Designing an antibody against LSm3

The surface this antibody covers on LSm3, a U6 snRNA-associated Sm-like protein from Brachycera, includes a helix, the start of a neighbouring strand and stretches near both ends of the chain. It mixes nonpolar leucines and prolines with acidic and basic side chains.

Target sequence: MATEEEQLSQVILPVKEPLDLIRLSLDEKVYVKMRNERELRGRLHAFDQHLNMVLGDAEETVTTVEIDEETYEEVYKTTKRTIPMLFVRGDGVILVSPPMRVG

Starting antibody Fv: VH: QVQLQESGPGLVKPSETLSLTCTVSGFSVSDAIWSWIRQPPGKGLEWIGYIYKGEPIGFHSPLKSRVTISVDTSKNQFSLKLSSVTAADTAVYYCAKVGISILSPNQISFRASYWGQGTLVTVSS VL: DIQMTQSPSSLSASVGDRVTITCRASENINNNLAWYQQKQGKAPKLLLYAADLLEDGVPSRFSGSGSGTDYTLTISSLQPEDFATYFCQHGDGNSSTFGQGTKLEIK

Backbone model:
């Protein structure tokens, strides 16, 4: 078992500037969190310094909140769709990540 | 659209240096982590090393003393040199583009997402 | 270094069968595992990564599962084009290790 110091030295991510994390995802899948409870997963074809992006085969997940008329509780509903090619405006982007496990 | 092509001599004499080049098309060699991987005939896959923007970031320990990986941005290529070869270095050599995933705060996963066709290099007199 | 051991080394199955291939790591790898398919004479092709995430263009009959040290690749309904050798792989920024491979022959 490696020590904490050895574990940190064994996991070297070659990020020299902030956009390197996104650059390393070119032609790979990315996760994009957008404003308005919208998430995207797709293959990153291109990006620029403003996080304008072109995604291929993007899966869009939109979460909305409804009130259950019987229980009066908030119910979270999700809808998903797939978009073959999607331009994403950078001003709507909250975060971008290489693929990660969520839940 | 990303295409990788290995090139180099198919025959190398023992004790000499094996030298291969991977030509990258449809993608900038500066924008990804790249790897060399080899497969002896009839055997499994053996990773050789990783490089990003001309800086090696890891090597397979048994090969480390004999391996050099480099990048030529003007030609959009990256290269492998393996010195002091023996018959044990006979293999199909692949170049690959590396994809990453963040699995947890301290777990970065590397995988080979795109591969070249491979080129057989035989070490023989 | 982390060692990856696959089982079985080879197996034969018929079209339509459910096939499972296992990969055991020498220590906990926390889902840092990829699966590759290699047809004879060709380069490997990525199938799954992060233990259970499907690469684009890979048929949904392929799936992955497992945790800790034990992981499984499942083909739910074997097709003729699935005849190949399958490799698991663990990789981080310092090293990468492949399993020895599992050869799948179709009867």
């Amino acid at each position: 078992m490696a020590t904490e110091e050895e574990q940190l030295s064994q996991v070297i991510l070659p990020v020299k500037e902030p956009l390197d994390l996104i650059r390393l995802s070119l032609d790979e899948k990315v996760y994009v969190k957008m404003r308005n409870e919208r998430e995207l997963r797709g293959r990153l074809h291109a990006f620029d310094q403003h996080l304008n992006m072109v995604l291929g085969d993007a899966e869009e997940t939109v979460t909305t909140v409804e009130i259950d008329e019987e229980t009066y509780e908030e119910v979270y509903k999700t809808t998903k769709r797939t978009i073959p090619m999607l331009f994403v405006r950078g001003d709507g982007v909250i975060l971008v990540s290489p693929p990660m496990r969520v839940g | 659209q990303v295409q990788l092509q290995e090139s180099g001599p198919g025959l190398v004499k023992p004790s000499e240096t094996l030298s291969l080049t991977c030509t990258v098309s449809g993608f900038s060699v500066s924008d990804a982590i790249w790897s060399w991987i080899r497969q002896p005939p009839g055997k499994g896959l053996e990773w050789i090393g990783y490089i990003y923007k001309g800086e090696p970031i890891g090597f397979h320990s048994p090969l480390k003393s004999r391996v050099t990986i480099s990048v030529d941005t003007s030609k959009n290529q990256f290269s492998l040199k393996l010195s002091s070869v023996t018959a044990a270095d006979t293999a199909v050599y692949y170049c690959a583009k590396v994809g990453i995933s963040i699995l947890s705060p301290n777990q970065i996963s590397f995988r080979a997402s795109y591969w070249g066709q491979g080129t057989l290099v035989t070490v023989s007199s | 270094d982390i060692q990856m051991t696959q089982s079985p080394s080879s197996l034969s199955a018929s079209v339509g069968d459910r096939v499972t291939i296992t990969c055991r790591a020498s220590e906990n790898i926390n889902n840092n595992l990829a699966w590759y398919q290699q047809k004879q004479g060709k380069a490997p092709k990525l199938l799954l990564y992060a233990a259970d995430l499907l690469e684009d263009g890979v048929p949904s009959r392929f799936s992955g599962s497992g945790s800790g040290t034990d992981y499984t690749l499942t083909i739910s309904s074997l097709q003729p084009e699935d005849f190949a050798t399958y490799f698991c792989q663990h990789g981080d920024g310092n090293s990468s290790t492949f399993g020895q491979g599992t050869k799948l022959e179709i009867k």

Residues are numbered sequentially along each chain, and the antibody's are marked heavy or light. Every structure and outcome here is a model's prediction, not an experimental finding. Each step edits the best design so far and is compared with it.

Does heavy L103I + light N31H cost us anything in binding to the target?

Result: No, predicted binding improves, and both edits are kept. In CDR-L1, light Asn31 rests against target Arg101, and histidine adds a hydrogen bond to that contact. Heavy 103, in CDR-H3, only grazes Arg101 with either side chain, but neighbouring heavy Ile102 now meets target Met100. Either edit could be responsible.

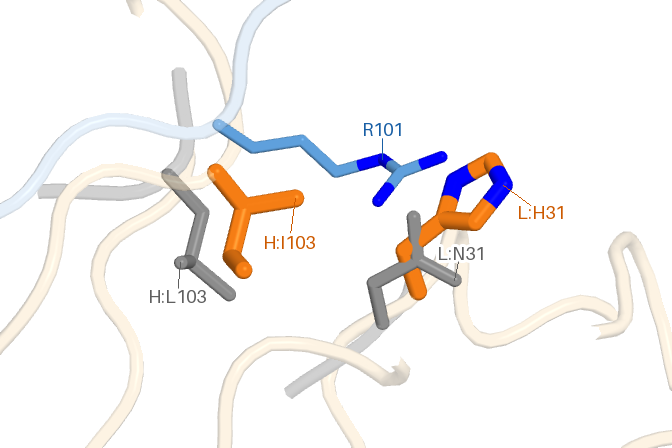
Light N31H + heavy L103I beside target Arg101, with old side chains gray, new ones orange and target residues blue. Throughout, dashed lines are the polar contacts of just the one model drawn; the description keeps to bonds found in a majority of the models.

How does heavy S101A affect the binder's recognition of the target?

Result: Predicted recognition improves, and the alanine is carried forward. This CDR-H3 residue lies against target Pro99 before and after. Dropping the polar hydroxyl plausibly suits the nonpolar proline ring, although no new contact appears.

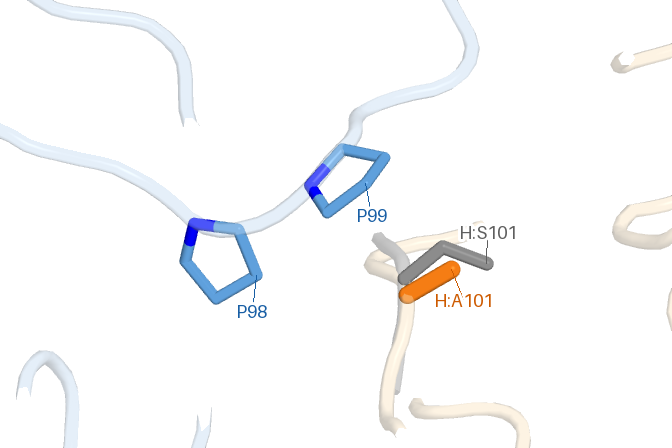
Heavy S101A with target Pro98 and Pro99.

Is the heavy I100L variant predicted to be the better binder?

Result: No, it is predicted comparable, so isoleucine stays. Either isomer gives CDR-H3 hydrophobic contact with target Leu24 and Pro98. Heavy Ala101 loses its contact with target Pro99, and heavy Tyr114 its hydrogen bond to target Asp27, without evident cost.

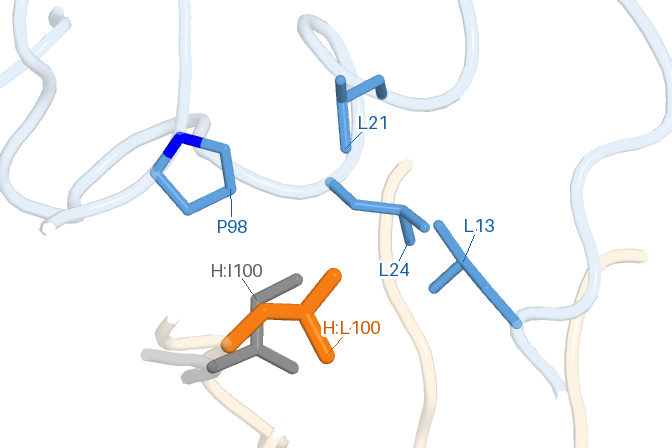
Heavy I100L with target Leu13, Leu21, Leu24 and Pro98.

Do we give up any binding with heavy R111K?

Result: No, modelled binding holds, though without a gain the edit is set aside. Lysine preserves this CDR-H3 position's positive charge and its salt bridge to target Glu28. Elsewhere, heavy Val2 parts from target Asp27, and heavy Lys97 loses its bonds to target Leu26 and Glu28, which the design appears to tolerate.

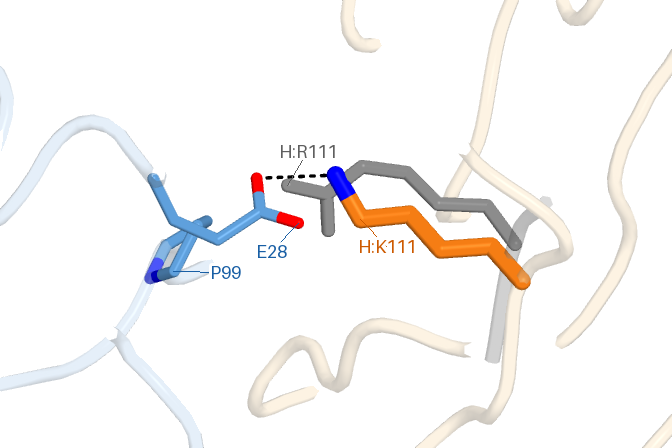
Heavy R111K with target Glu28 and Pro99.

What does heavy F27Y + I33K do to recognition?

Result: Predicted recognition suffers greatly, and both CDR-H1 edits are dropped. Heavy Tyr27 lies against target Leu26 and Asp27 as phenylalanine does, but heavy Lys33 hardly reaches target Leu24, where isoleucine fits closely. Heavy Tyr52 also stops resting on target Asp20, while heavy Tyr114 settles against Asp27. Putting a charge beside a hydrophobic patch is the likelier culprit, though the lysine is not tested alone.

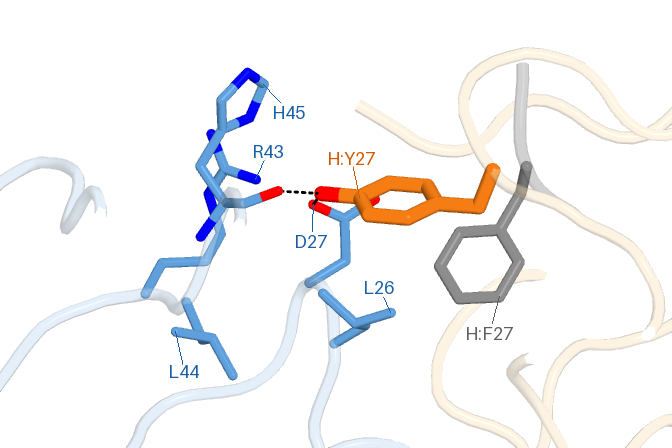
Heavy F27Y with target Leu26, Asp27 and Arg43.

Is heavy F27I + I57L expected to make a better binder?

Result: Yes, it is predicted better and becomes the best design so far. The smaller heavy Ile27 only brushes target Leu26 and Asp27, and heavy Leu57 in CDR-H2 gives up isoleucine's contact with target Pro14. Around Asp27, the backbone of heavy Val2 gains a hydrogen bond, while heavy Tyr114 trades its hydrogen bond for packing. These shifts do not clearly explain the gain, and neither edit can claim it alone.

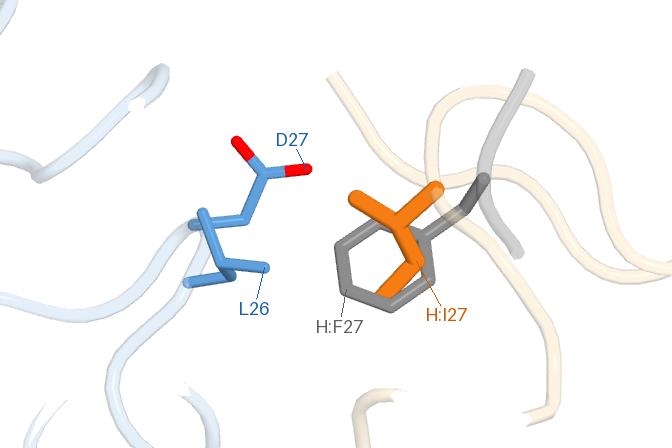
Heavy F27I with target Leu26 and Asp27.

Does heavy I100Y + I102L cost us binding?

Result: No, predicted binding holds steady, and the isoleucines remain. Heavy Tyr100 still covers target Leu24 and Pro98, and it adds contact with Leu13 and a hydrogen bond to the Leu21 backbone. Heavy Phe110 also reaches target Leu13. Heavy Leu102, like isoleucine, lies against target Pro98 and Met100 and pairs its backbone with those of Pro99 and Arg101. Extra contacts need not make a better design.

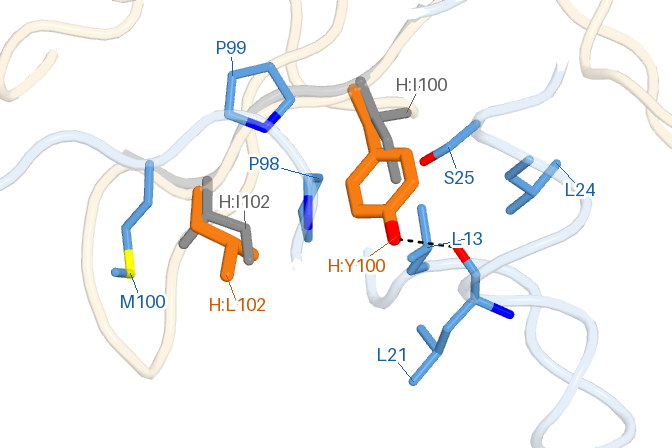
Heavy I100Y + I102L with target Leu13, Leu21, Leu24, Pro98 and Met100.

How well is the target recognised after light L53I?

Result: Recognition looks essentially the same in the model, and the edit is left behind. Light Leu53, in CDR-L2, only skims target Pro99, Met100 and Arg101, and isoleucine makes no lasting contact. There is probably little to lose here.

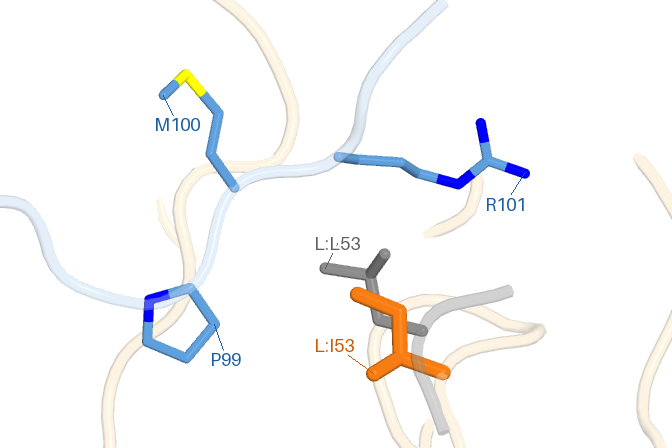
Light L53I with target Pro99, Met100 and Arg101.

Is the heavy K53W + light H31W variant predicted to bind better?

Result: No, it is predicted comparable, and neither tryptophan is kept. In CDR-H2, replacing heavy Lys53 removes salt bridges to target Glu17 and Asp20, and the new ring finds no stable partner. It also removes a positive charge near target Arg23, which may offset the loss. Light Trp31 stays against target Arg101 without histidine's hydrogen bond.

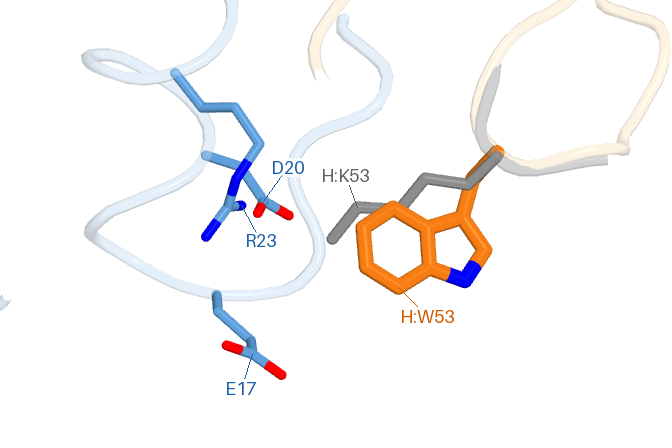
Heavy K53W with target Glu17, Asp20 and Arg23.

Is there a price in binding for heavy D31S?

Result: No, computed binding is about level, and aspartate stays. In CDR-H1, serine still touches target Arg23 but gives up the salt bridge to it and the contact with Leu26. The hydrogen bond from heavy Tyr52 to target Asp20 and the salt bridge from heavy Lys53 to target Glu17 also go. These polar links may contribute little, perhaps because water competes for them.

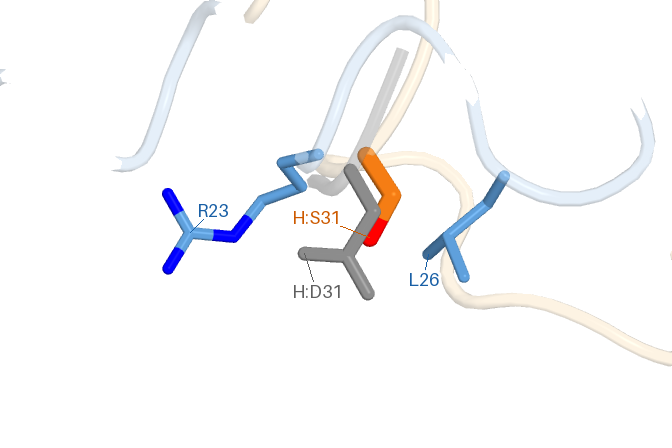
Heavy D31S with target Arg23 and Leu26.

What is the effect of heavy I102L + light G93Q on recognition?

Result: Predicted recognition is much the same, so neither edit is adopted. Heavy Leu102 again preserves the packing and backbone pairing along target Pro98 to Arg101. In CDR-L3, light Gln93 forms a hydrogen bond to the backbone of target Gln10, where glycine has no steady contact, but no benefit shows.

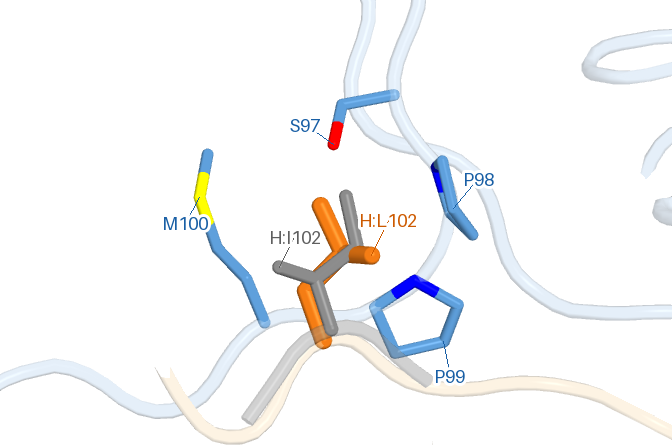
Heavy I102L with target Ser97, Pro98, Pro99 and Met100.

Does the model make light H31N + D92S the better binder?

Result: No, it is predicted comparable, and the design is unchanged. Restoring light Asn31 keeps the packing against target Arg101 and loses the hydrogen bond, while light 92 in CDR-L3 only grazes target Gln10 either way. Unless the serine compensates, this suggests that the histidine's hydrogen bond is dispensable, and it cautions against crediting that bond for the first step's gain.

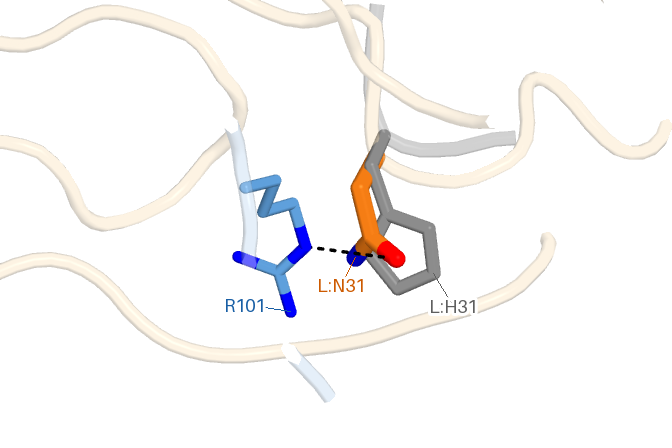
Light H31N with target Arg101.

Does heavy Y114R cost anything in binding?

Result: No, binding is predicted to hold, and tyrosine is retained. At the end of CDR-H3, heavy Tyr114 lies against target Asp27, with a hydrogen bond to its backbone that comes and goes between models. Arginine forms a salt bridge with Asp27 instead, but it approaches the similarly charged target Arg43, and heavy Val2 loses its hydrogen bond to Asp27. The gains and losses may cancel.

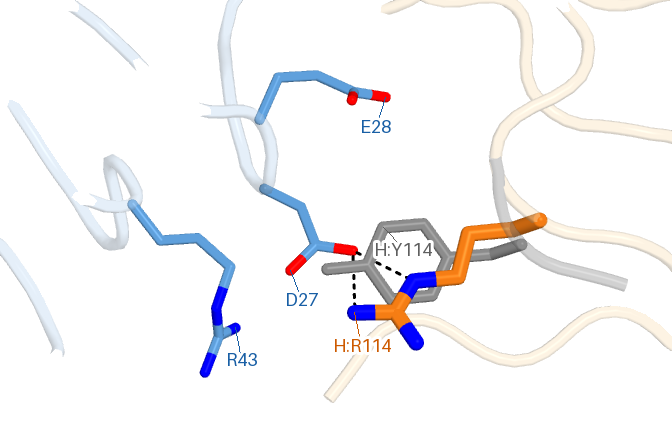
Heavy Y114R with target Asp27, Glu28 and Arg43.

How does recognition respond to heavy G99S + light E55L?

Result: Predicted recognition falls sharply, and the pair is discarded. In CDR-H3, heavy Gly99 scarcely meets target Glu28, whereas serine presses against it and forms a hydrogen bond. In CDR-L2, light Leu55 removes a negative charge near Glu28 and makes no lasting contact. At target Asp27, heavy Val2 loses its hydrogen bond and heavy Tyr114 swaps packing for one. These contacts do not explain so large a drop. The loop may need glycine's flexibility, or light Glu55 may support nearby antibody residues.

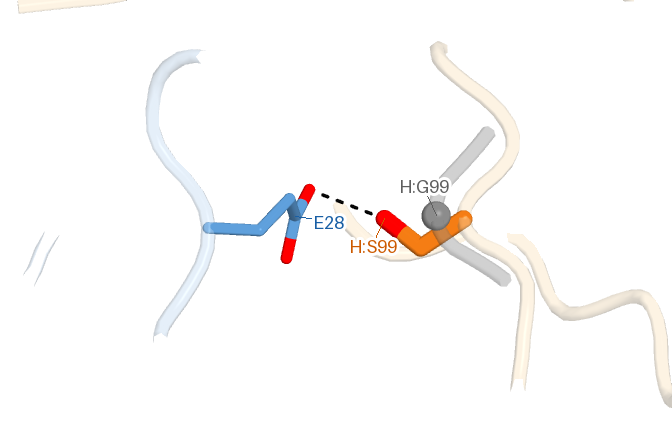
Heavy G99S with target Glu28.

Is the heavy K97L variant predicted to be the better binder?

Result: No, it is predicted far worse, and lysine stays. At the base of CDR-H3, heavy Lys97 forms a salt bridge with target Glu28 and a hydrogen bond to the Leu26 backbone. A leucine side chain can do neither, and the variant cannot be placed reliably on the target. Since heavy R111K loses the same bonds harmlessly, the lysine may also matter for local charge or loop shape.

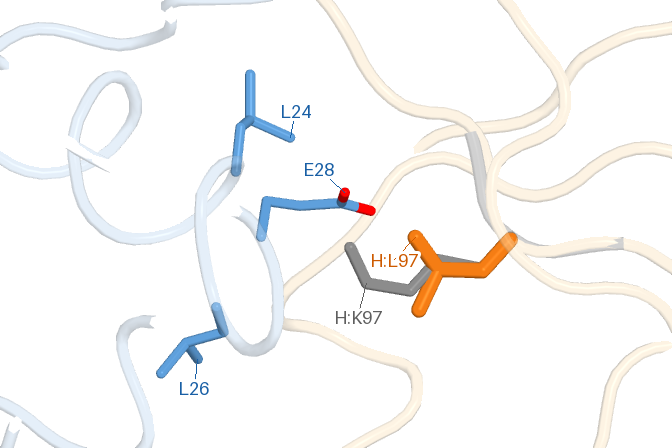
Heavy K97L laid onto the earlier design's pose, with target Leu24, Leu26 and Glu28.

The best design overall carries heavy F27I + I57L + S101A + L103I and light N31H. It is predicted to bind far better than the start, with moderate confidence in the modelled interface.

Final design: VH: QVQLQESGPGLVKPSETLSLTCTVSGISVSDAIWSWIRQPPGKGLEWIGYIYKGEPLGFHSPLKSRVTISVDTSKNQFSLKLSSVTAADTAVYYCAKVGIAIISPNQISFRASYWGQGTLVTVSS VL: DIQMTQSPSSLSASVGDRVTITCRASENINHNLAWYQQKQGKAPKLLLYAADLLEDGVPSRFSGSGSGTDYTLTISSLQPEDFATYFCQHGDGNSSTFGQGTKLEIK

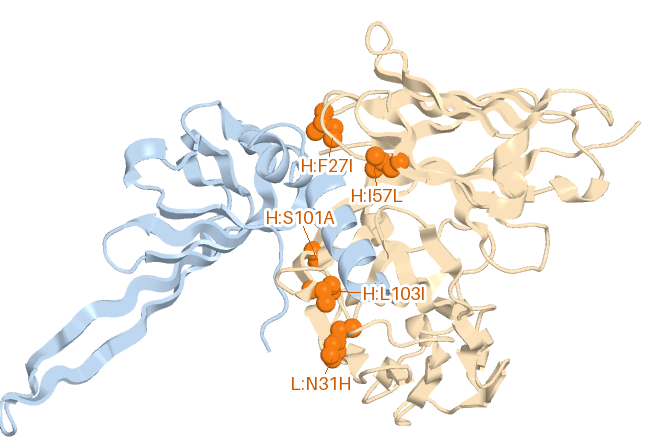
The whole final complex, with the target pale blue, the binder pale orange and side chains that differ from the start as orange spheres.

What does this target want from a binder? The predictions favor nonpolar side chains over its leucines and prolines: heavy Ile33 and Tyr52 on target Pro14 and Leu24, a bulky hydrophobic or aromatic residue at heavy 100 between Leu24 and Pro98, and alanine rather than serine at heavy 101 against Pro99. Isoleucine or leucine serves at heavy 102, whose backbone pairs with the target's tail, while light His31, Ala50 and Asp52 surround target Arg101.

Near target Glu28, the predictions favor keeping positive charge, with lysine at heavy 97 and arginine or lysine at heavy 111. The salt bridges from heavy 31 and 53 appear negotiable, and an added hydrogen bond is no promise of improvement. The changes to avoid are leucine at heavy 97 and the pairs heavy F27Y + I33K and heavy G99S + light E55L, although the blame within each pair remains unresolved.